# Tuning a helical minibinder against a phBC6A51-type homeodomain protein

The starting design was a 94-residue, three-helix minibinder that lay against its target, a homeodomain phBC6A51-type domain-containing protein, mainly through its second and third helices. Every structure and binding outcome here was computed, and none was checked by experiment.

Target sequence: MDKSRHIKKEAMIQALENSLGIVTTACKKTDIPRSTFYKWLNEDEEFAKKVKDIDNIALDFAESQLHNQMNEGNTSATIFYLKTKGKKRGYIEKSELDITSGDEPIKININIDGIEY

Starting binder: NPEIENLIRFLRRAEAFASAVERGAESLSEEEAREARSILNILIAVAHIAFHKIKEKTPASDPEMIKLDDVMDRFVEKATAALEALERELRRFQ

On the binder's second helix, Ala45 and Ile49 rested against the target helix carrying Leu59, Ala62 and Leu66, while His52 and Lys55 hydrogen-bonded to the target's backbone at Leu20 and Gly21. The third helix covered target Ile22 and presented Asp69, Asp70 and Asp73 to the polar surface beside it. From the first helix, Phe10 reached target Ile110.

A script chose the swaps, building each mutant on the current lead, the best design up to that point. Swapped positions always belong to the binder.

## 1. Phe10, His52 and Asp73

The first mutant changed phenylalanine 10 to tyrosine, histidine 52 to serine and aspartate 73 to lysine. Predicted binding was far weaker than for the starting design, and no reliable complex emerged.

Serine is too short to fill His52's place against target Asp55, Ala58 and Leu59. Lysine put a positive charge where Asp73 had paired with target Lys28, and tyrosine added a hydroxyl near the nonpolar target Ile110. Any of these could have contributed.

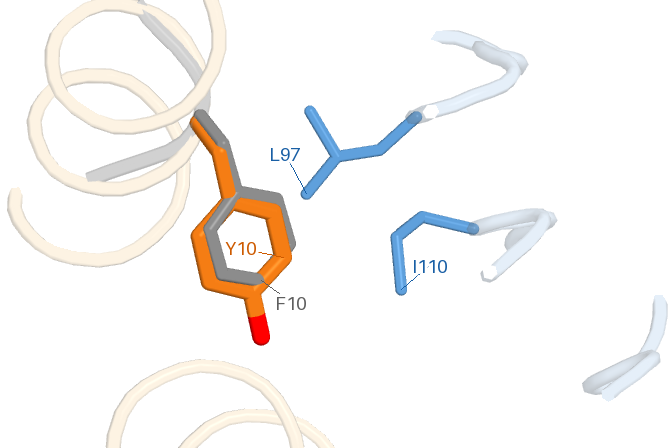
Phenylalanine 10 to tyrosine, laid onto the earlier pose near target Leu97 and Ile110, with the old side chain gray, the new one orange and target residues blue. Here and below, any dashes link polar atoms that lie close in one sampled model; the text follows the consensus of the predictions, so the two can differ.

## 2. Ser38

With serine 38 changed to aspartate, predicted affinity rose, and this mutant became the current lead.

The local contacts did not explain it: serine had only grazed target Gln69, and aspartate sat near the like-charged target Glu72. The benefit may have come from a shift in pose, which brought binder Lys53 against target Tyr117, Ser61 against target Tyr38, and Asp69 into a salt bridge with target Arg34.

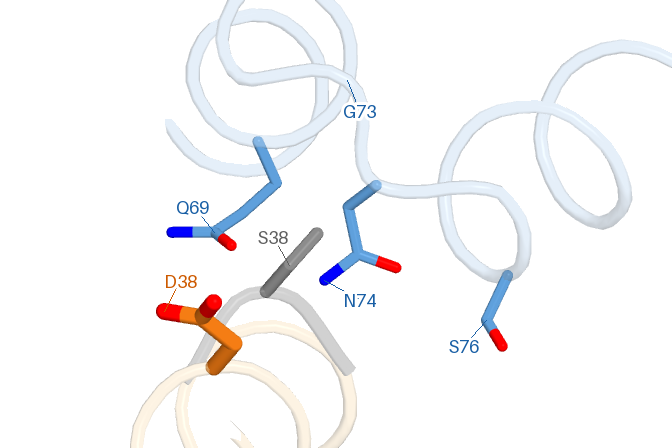
Serine 38 to aspartate, with target Gln69, Gly73, Asn74 and Ser76.

## 3. Glu3 and Asp73

Changing glutamate 3 to aspartate and aspartate 73 to glutamate gave weaker modelled binding than the current lead.

Position 3 lost its faint touch on target Gly114. The longer Glu73 kept the salt bridge to target Lys28 but lost the hydrogen bond to target Thr25. The pose also moved, separating binder Phe17 from target Ile99. Neither swap could be singled out.

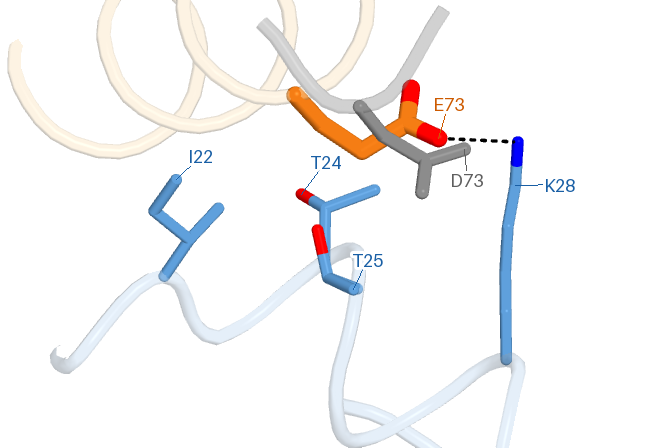
Aspartate 73 to glutamate, with target Ile22, Thr24, Thr25 and Lys28.

## 4. Glu3 and Asp69

The predicted effect of glutamate 3 to glutamine plus aspartate 69 to lysine was severely detrimental, leaving no trustworthy pose.

Asp69 had hydrogen-bonded to the backbone of target Val23 and Thr24 and to the Thr24 side chain, while pairing with target Arg34. Lysine cannot accept those bonds and would repel the arginine. That made it a likely culprit, though Gln3 was not cleared.

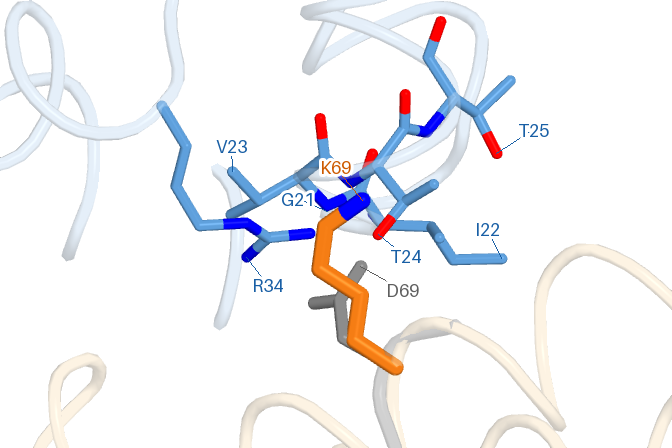
Aspartate 69 to lysine, laid onto the earlier pose beside target Val23, Thr24 and Arg34.

## 5. Glu3 and Ala14

Glutamate 3 to phenylalanine with alanine 14 to glutamine amounted to a major downgrade in predicted binding.

Both new residues found partners: Phe3 leaned on target Ile112 and Asp113, and Gln14 hydrogen-bonded to target Ser95. But the pose shifted, and binder Phe17 traded target Ile99 and Ile106 for Ile92. The larger side chains may have disturbed how this end of the target lay along the first helix.

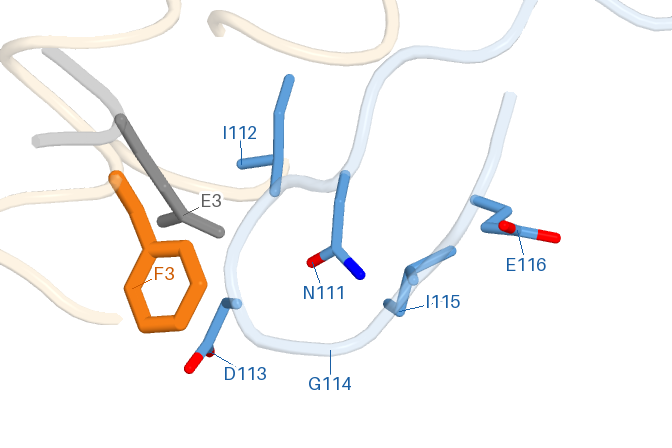
Glutamate 3 to phenylalanine, with target Ile112, Asp113 and Gly114.

## 6. Asp69

Predicted binding strength for aspartate 69 to glutamate was far below that of the current lead, with no dependable placement of the binder.

This lone swap kept the charge and added just one methylene. The hydrogen bonds to target Val23 and Thr24 therefore seemed to need a carboxylate at exactly aspartate's reach.

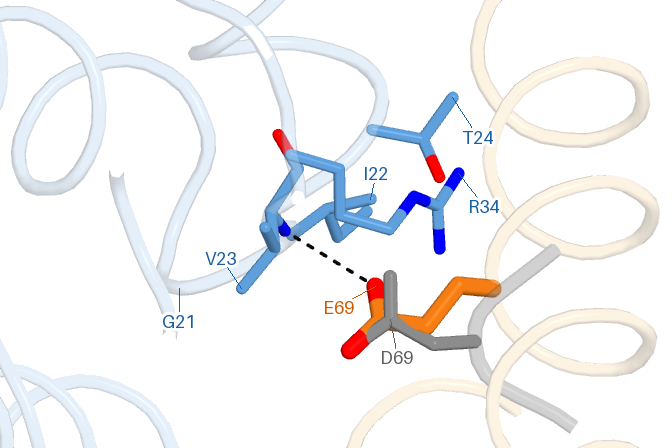
Aspartate 69 to glutamate, with target Ile22, Val23, Thr24 and Arg34.

## 7. Phe10, Leu28 and Phe51

With phenylalanine 10 to tyrosine, leucine 28 to arginine and phenylalanine 51 to histidine introduced, computed affinity fell steeply and the complex became uncertain.

Phe10 and Phe51 had covered target Ile110 and Ile22, respectively, while Leu28 had no regular partner. All three swaps made nonpolar positions more polar, which could have spoiled either the interface or the binder's own packing.

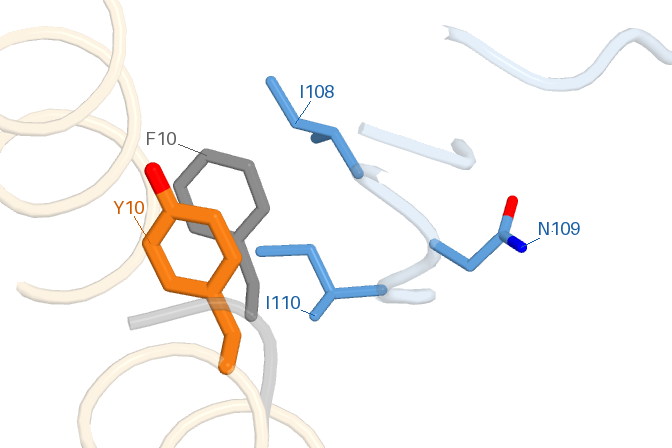
Phenylalanine 10 to tyrosine, with target Ile108, Asn109 and Ile110.

## 8. Ile39, Ile49 and Phe51

Isoleucine 39 to phenylalanine, isoleucine 49 to methionine and phenylalanine 51 to valine came out much weaker than the current lead in the prediction, without a credible pose.

Ile39 had made no lasting target contact, but Ile49 had nestled among target Leu59, Ala62, Glu63 and Leu66, and Phe51 had lain over target Ile22. Every replacement was hydrophobic, so shape was probably the problem, though at which position was unclear.

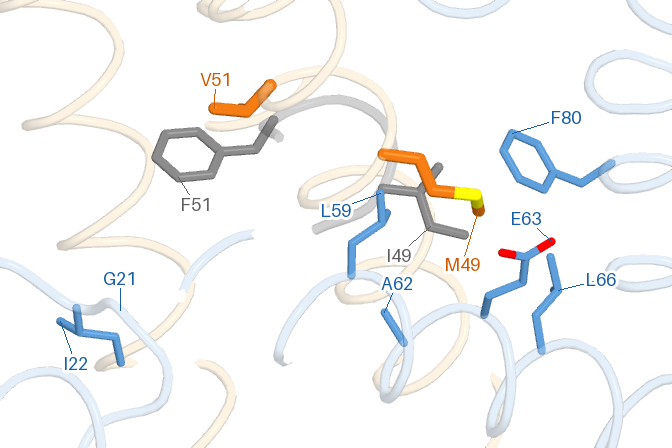
Isoleucine 49 to methionine and phenylalanine 51 to valine, with target Ile22, Leu59, Ala62 and Leu66.

## 9. Ala45, Ile49 and Ala60

The combined effect of alanine 45 to threonine, isoleucine 49 to phenylalanine and alanine 60 to tyrosine on predicted binding was about neutral, so the current lead stayed.

Thr45 added a hydrogen bond to target Gln69. Tyr60 reached target Phe37, Leu41 and Val51 and hydrogen-bonded to target Asp55. Phe49 stayed against the target helix but lost Ala62 as the pose shifted. The site had room for these larger residues, yet extra contacts brought no net gain.

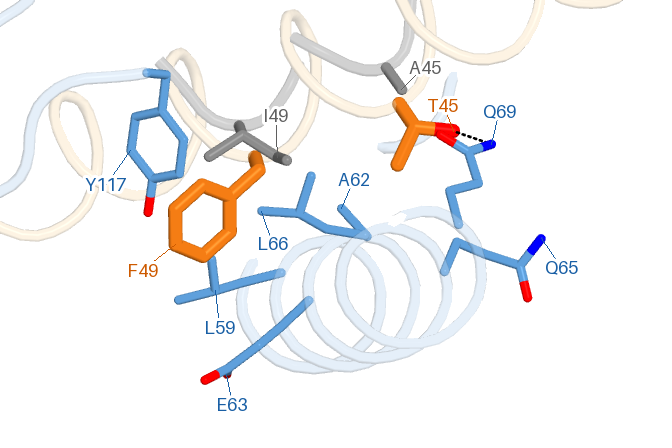
Isoleucine 49 to phenylalanine and alanine 45 to threonine, with target Leu59, Ala62, Leu66 and Gln69.

## 10. Asp38 and Glu56

Returning aspartate 38 to serine while changing glutamate 56 to phenylalanine was roughly a neutral move for modelled binding, and neither swap was kept.

Phe56 settled against target Asp55, Asn56 and Leu59, a surface the glutamate had hardly reached. Meanwhile, the contacts with target Tyr117 and Tyr38 that had arrived with Asp38 disappeared. The ring's packing may have offset the reversion.

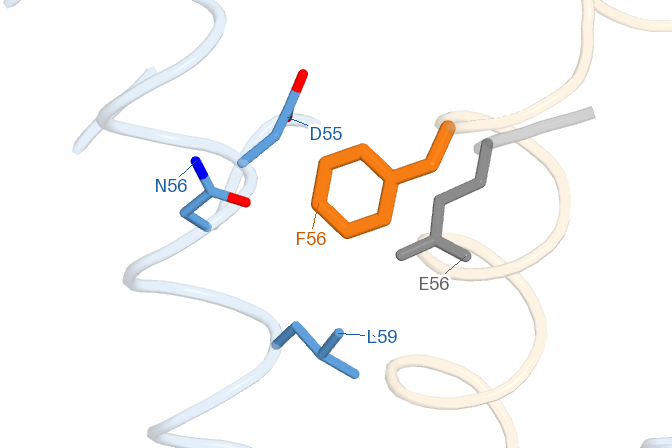
Glutamate 56 to phenylalanine, with target Asp55, Asn56 and Leu59.

## 11. Glu3

The glutamate 3 to aspartate mutant was predicted to bind far more weakly than the current lead.

Losing a slight brush with target Gly114 hardly explained so large a drop. Farther away, binder Ser61 left target Tyr38, and Asp69 lost its salt bridge to target Arg34. The same swap had done less predicted harm alongside Glu73 in mutant 3, so the cause remained obscure.

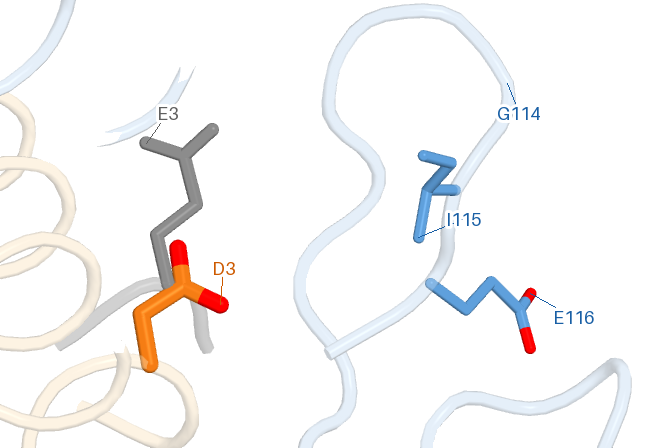
Glutamate 3 to aspartate, with target Gly114, Ile115 and Glu116.

## 12. Lys53 and Asp69

With lysine 53 changed to arginine and aspartate 69 to serine, expected affinity dropped sharply, and no convincing arrangement was found.

Lys53 had rested on target Tyr117, and arginine retained its charge. Serine removed the carboxylate that had gripped target Val23 and Thr24. Although the swaps were not separated, the outcome fitted the earlier evidence that this site needed aspartate.

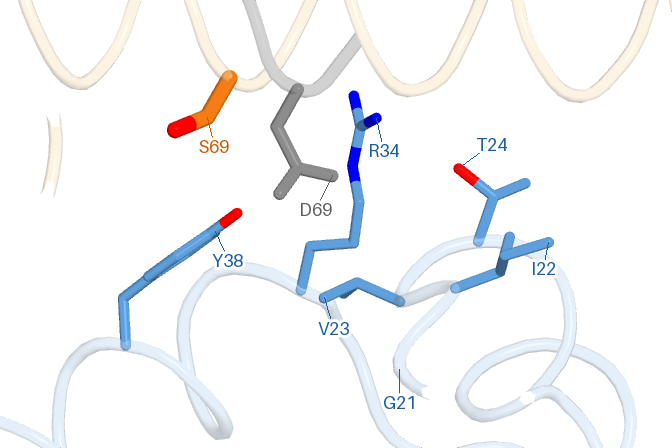
Aspartate 69 to serine, with target Val23, Thr24, Arg34 and Tyr38.

## 13. Phe17 and His52

Against the current lead, phenylalanine 17 to tyrosine with histidine 52 to asparagine was far weaker in predicted binding and yielded no reliable pose.

Phe17 had touched target Ile99 and Ile106. His52 had combined a hydrogen bond to the target's Leu20 backbone with packing against target Asp55, Ala58 and Leu59. Asparagine can donate a hydrogen bond, but it lacks the ring that supplied this packing.

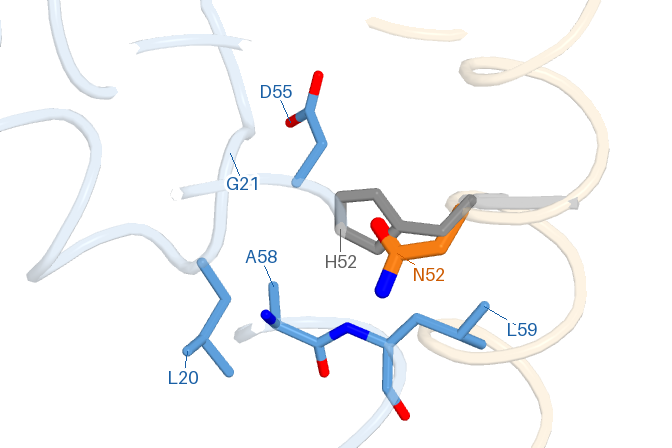
Histidine 52 to asparagine, laid onto the earlier pose among target Leu20, Asp55, Ala58 and Leu59.

## 14. Asp73

The effect of aspartate 73 to alanine on computed binding was essentially neutral, and the current lead was unchanged.

Alanine still touched target Thr24 but gave up both the hydrogen bond to target Thr25 and the salt bridge to target Lys28. In the shifted pose, binder Val46 met target Leu66 and Val76 met target Ile22. Unlike Asp69, this acid appeared dispensable.

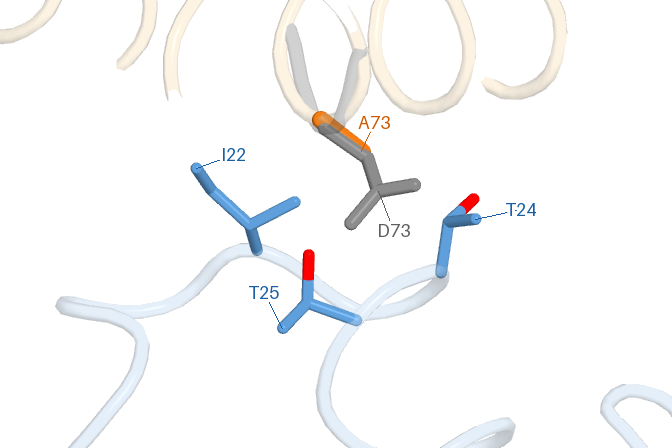
Aspartate 73 to alanine, with the old binder laid onto the new pose near target Ile22, Thr24 and Thr25.

## 15. Phe17

Phenylalanine 17 to tyrosine alone counted as a neutral swap for predicted binding and was not carried forward.

Tyr17 kept no stable hold on target Ile99 or Ile106, and the shifted pose lacked the bridge between binder Asp69 and target Arg34. Neither interaction therefore seemed essential. This also pointed to Asn52 as the likelier cause of the drop in mutant 13.

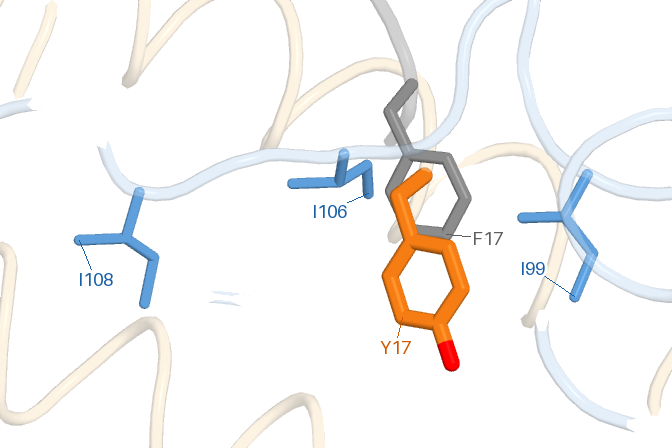
Phenylalanine 17 to tyrosine, with target Ile99, Ile106 and Ile108.

## 16. Ala45 and Asp73

Predicted binding for alanine 45 to isoleucine with aspartate 73 to serine was stronger than for the current lead, which this mutant replaced.

Ile45 offered more nonpolar surface to the same target residues, Gln65 and Leu66. Ser73 kept a hydrogen bond to target Thr25 without the salt bridge. Nearby contacts rearranged: binder Asp38's backbone bonded to target Asn74, Ile39 reached target Leu97, Ile42 moved from target Gln69 to Ser76, and Ile49 left target Leu66. The credit belonged to the pair.

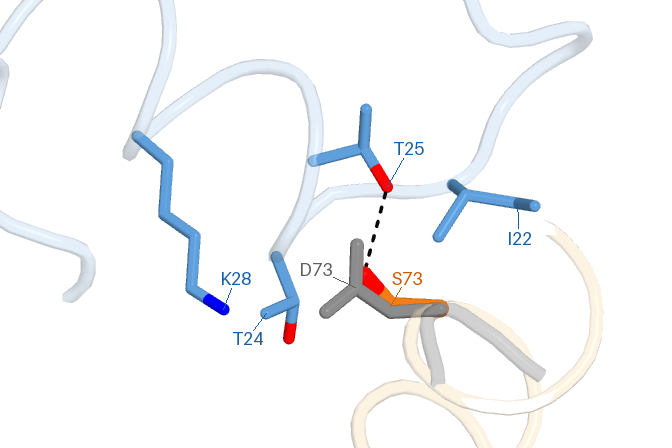
Aspartate 73 to serine, with target Ile22, Thr24, Thr25 and Lys28.

## 17. Arg13

Once arginine 13 was changed to phenylalanine, modelled affinity fell a long way.

Arginine had only skimmed target Ile106, and the ring found no consistent partner. As the pose shifted, binder Phe17 lost target Ile99 and Ile106, and Ile39 lost target Leu97. Since Phe17's contacts had proved expendable, a broader displacement of this target segment may have been responsible.

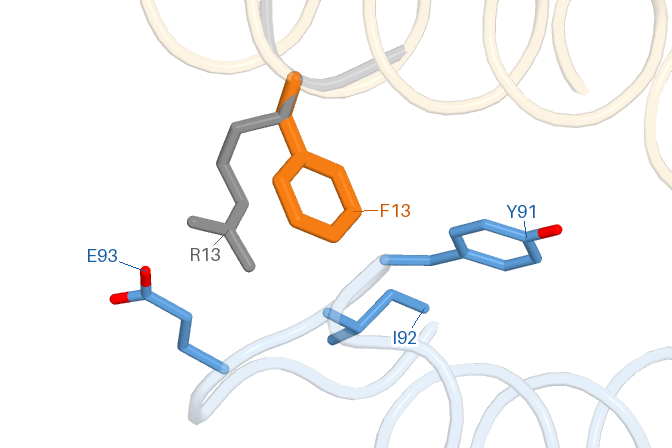
Arginine 13 to phenylalanine, with the old binder laid onto the new pose near target Tyr91, Ile92 and Glu93.

## 18. Ile39, Asn41 and Ile42

Isoleucine 39 to leucine, asparagine 41 to threonine and isoleucine 42 to valine together gave stronger predicted binding than the current lead, and all were kept.

Leu39 held target Leu97 but let go of Ile99. Thr41 stayed against target Gln69, and the smaller Val42 against target Ser76 and Ala77. These residues gained no new partners, so the contacts left the improvement unexplained, although a closer fit was plausible.

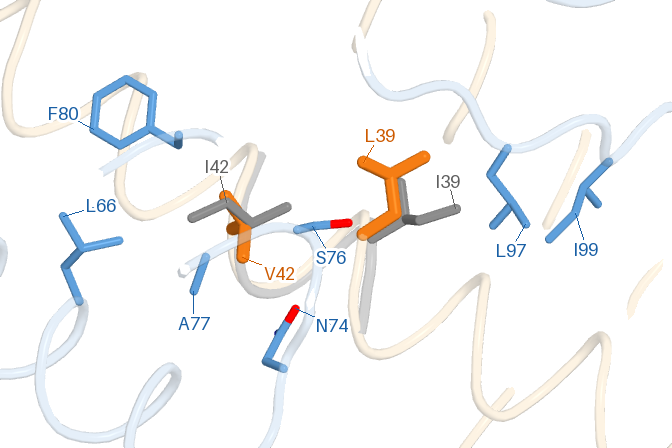
Isoleucine 42 to valine and isoleucine 39 to leucine, with target Ser76, Ala77, Leu97 and Ile99.

## What this target wants from a binder

Mutant 18 was the best design overall, with a confidently modelled interface and far better predicted binding than the start. It carried Asp38, Leu39, Thr41, Val42, Ile45 and Ser73.

Final binder: NPEIENLIRFLRRAEAFASAVERGAESLSEEEAREARDLLTVLIIVAHIAFHKIKEKTPASDPEMIKLDDVMSRFVEKATAALEALERELRRFQ

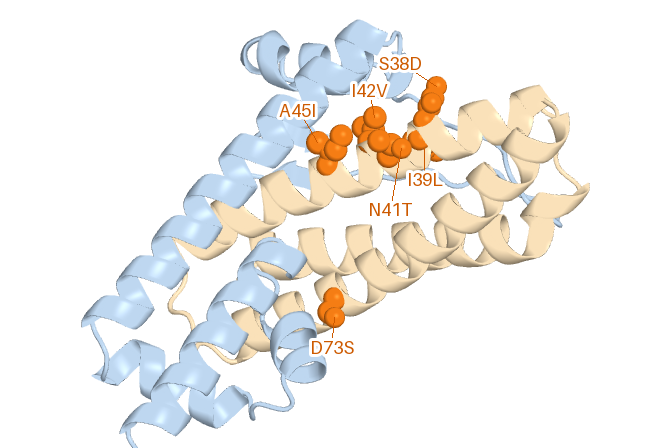
The final complex, with the target pale blue, the binder pale orange and side chains that differ from the start shown as orange spheres.

The predictions favored precise polar contacts around the target's Leu20 to Thr24 stretch. The clearest preference was for aspartate at binder position 69, bonded to target Val23 and Thr24. Histidine at 52 also looked important, though it was never changed alone. Position 73 needed no charge, and a small serine served well there.

Around those anchors, the models favored well-fitted nonpolar side chains: Ile45 and Ile49 along the target's Leu59 to Leu66 helix, Val42 against target Ser76 and Ala77, and Leu39 against target Leu97. Binder Phe51 covered target Ile22 and Phe10 covered target Ile108 and Ile110. Both were only ever replaced in combinations, all predicted to bind poorly. Asp38 was favored too, perhaps through its effect on the pose.

The predictions argued against changing the length or charge of Asp69, shrinking His52, or assuming that bulkier residues and more contacts would help. They also advised leaving binder Glu3 and Arg13 alone, since swaps at these lightly engaged positions could carry large predicted costs.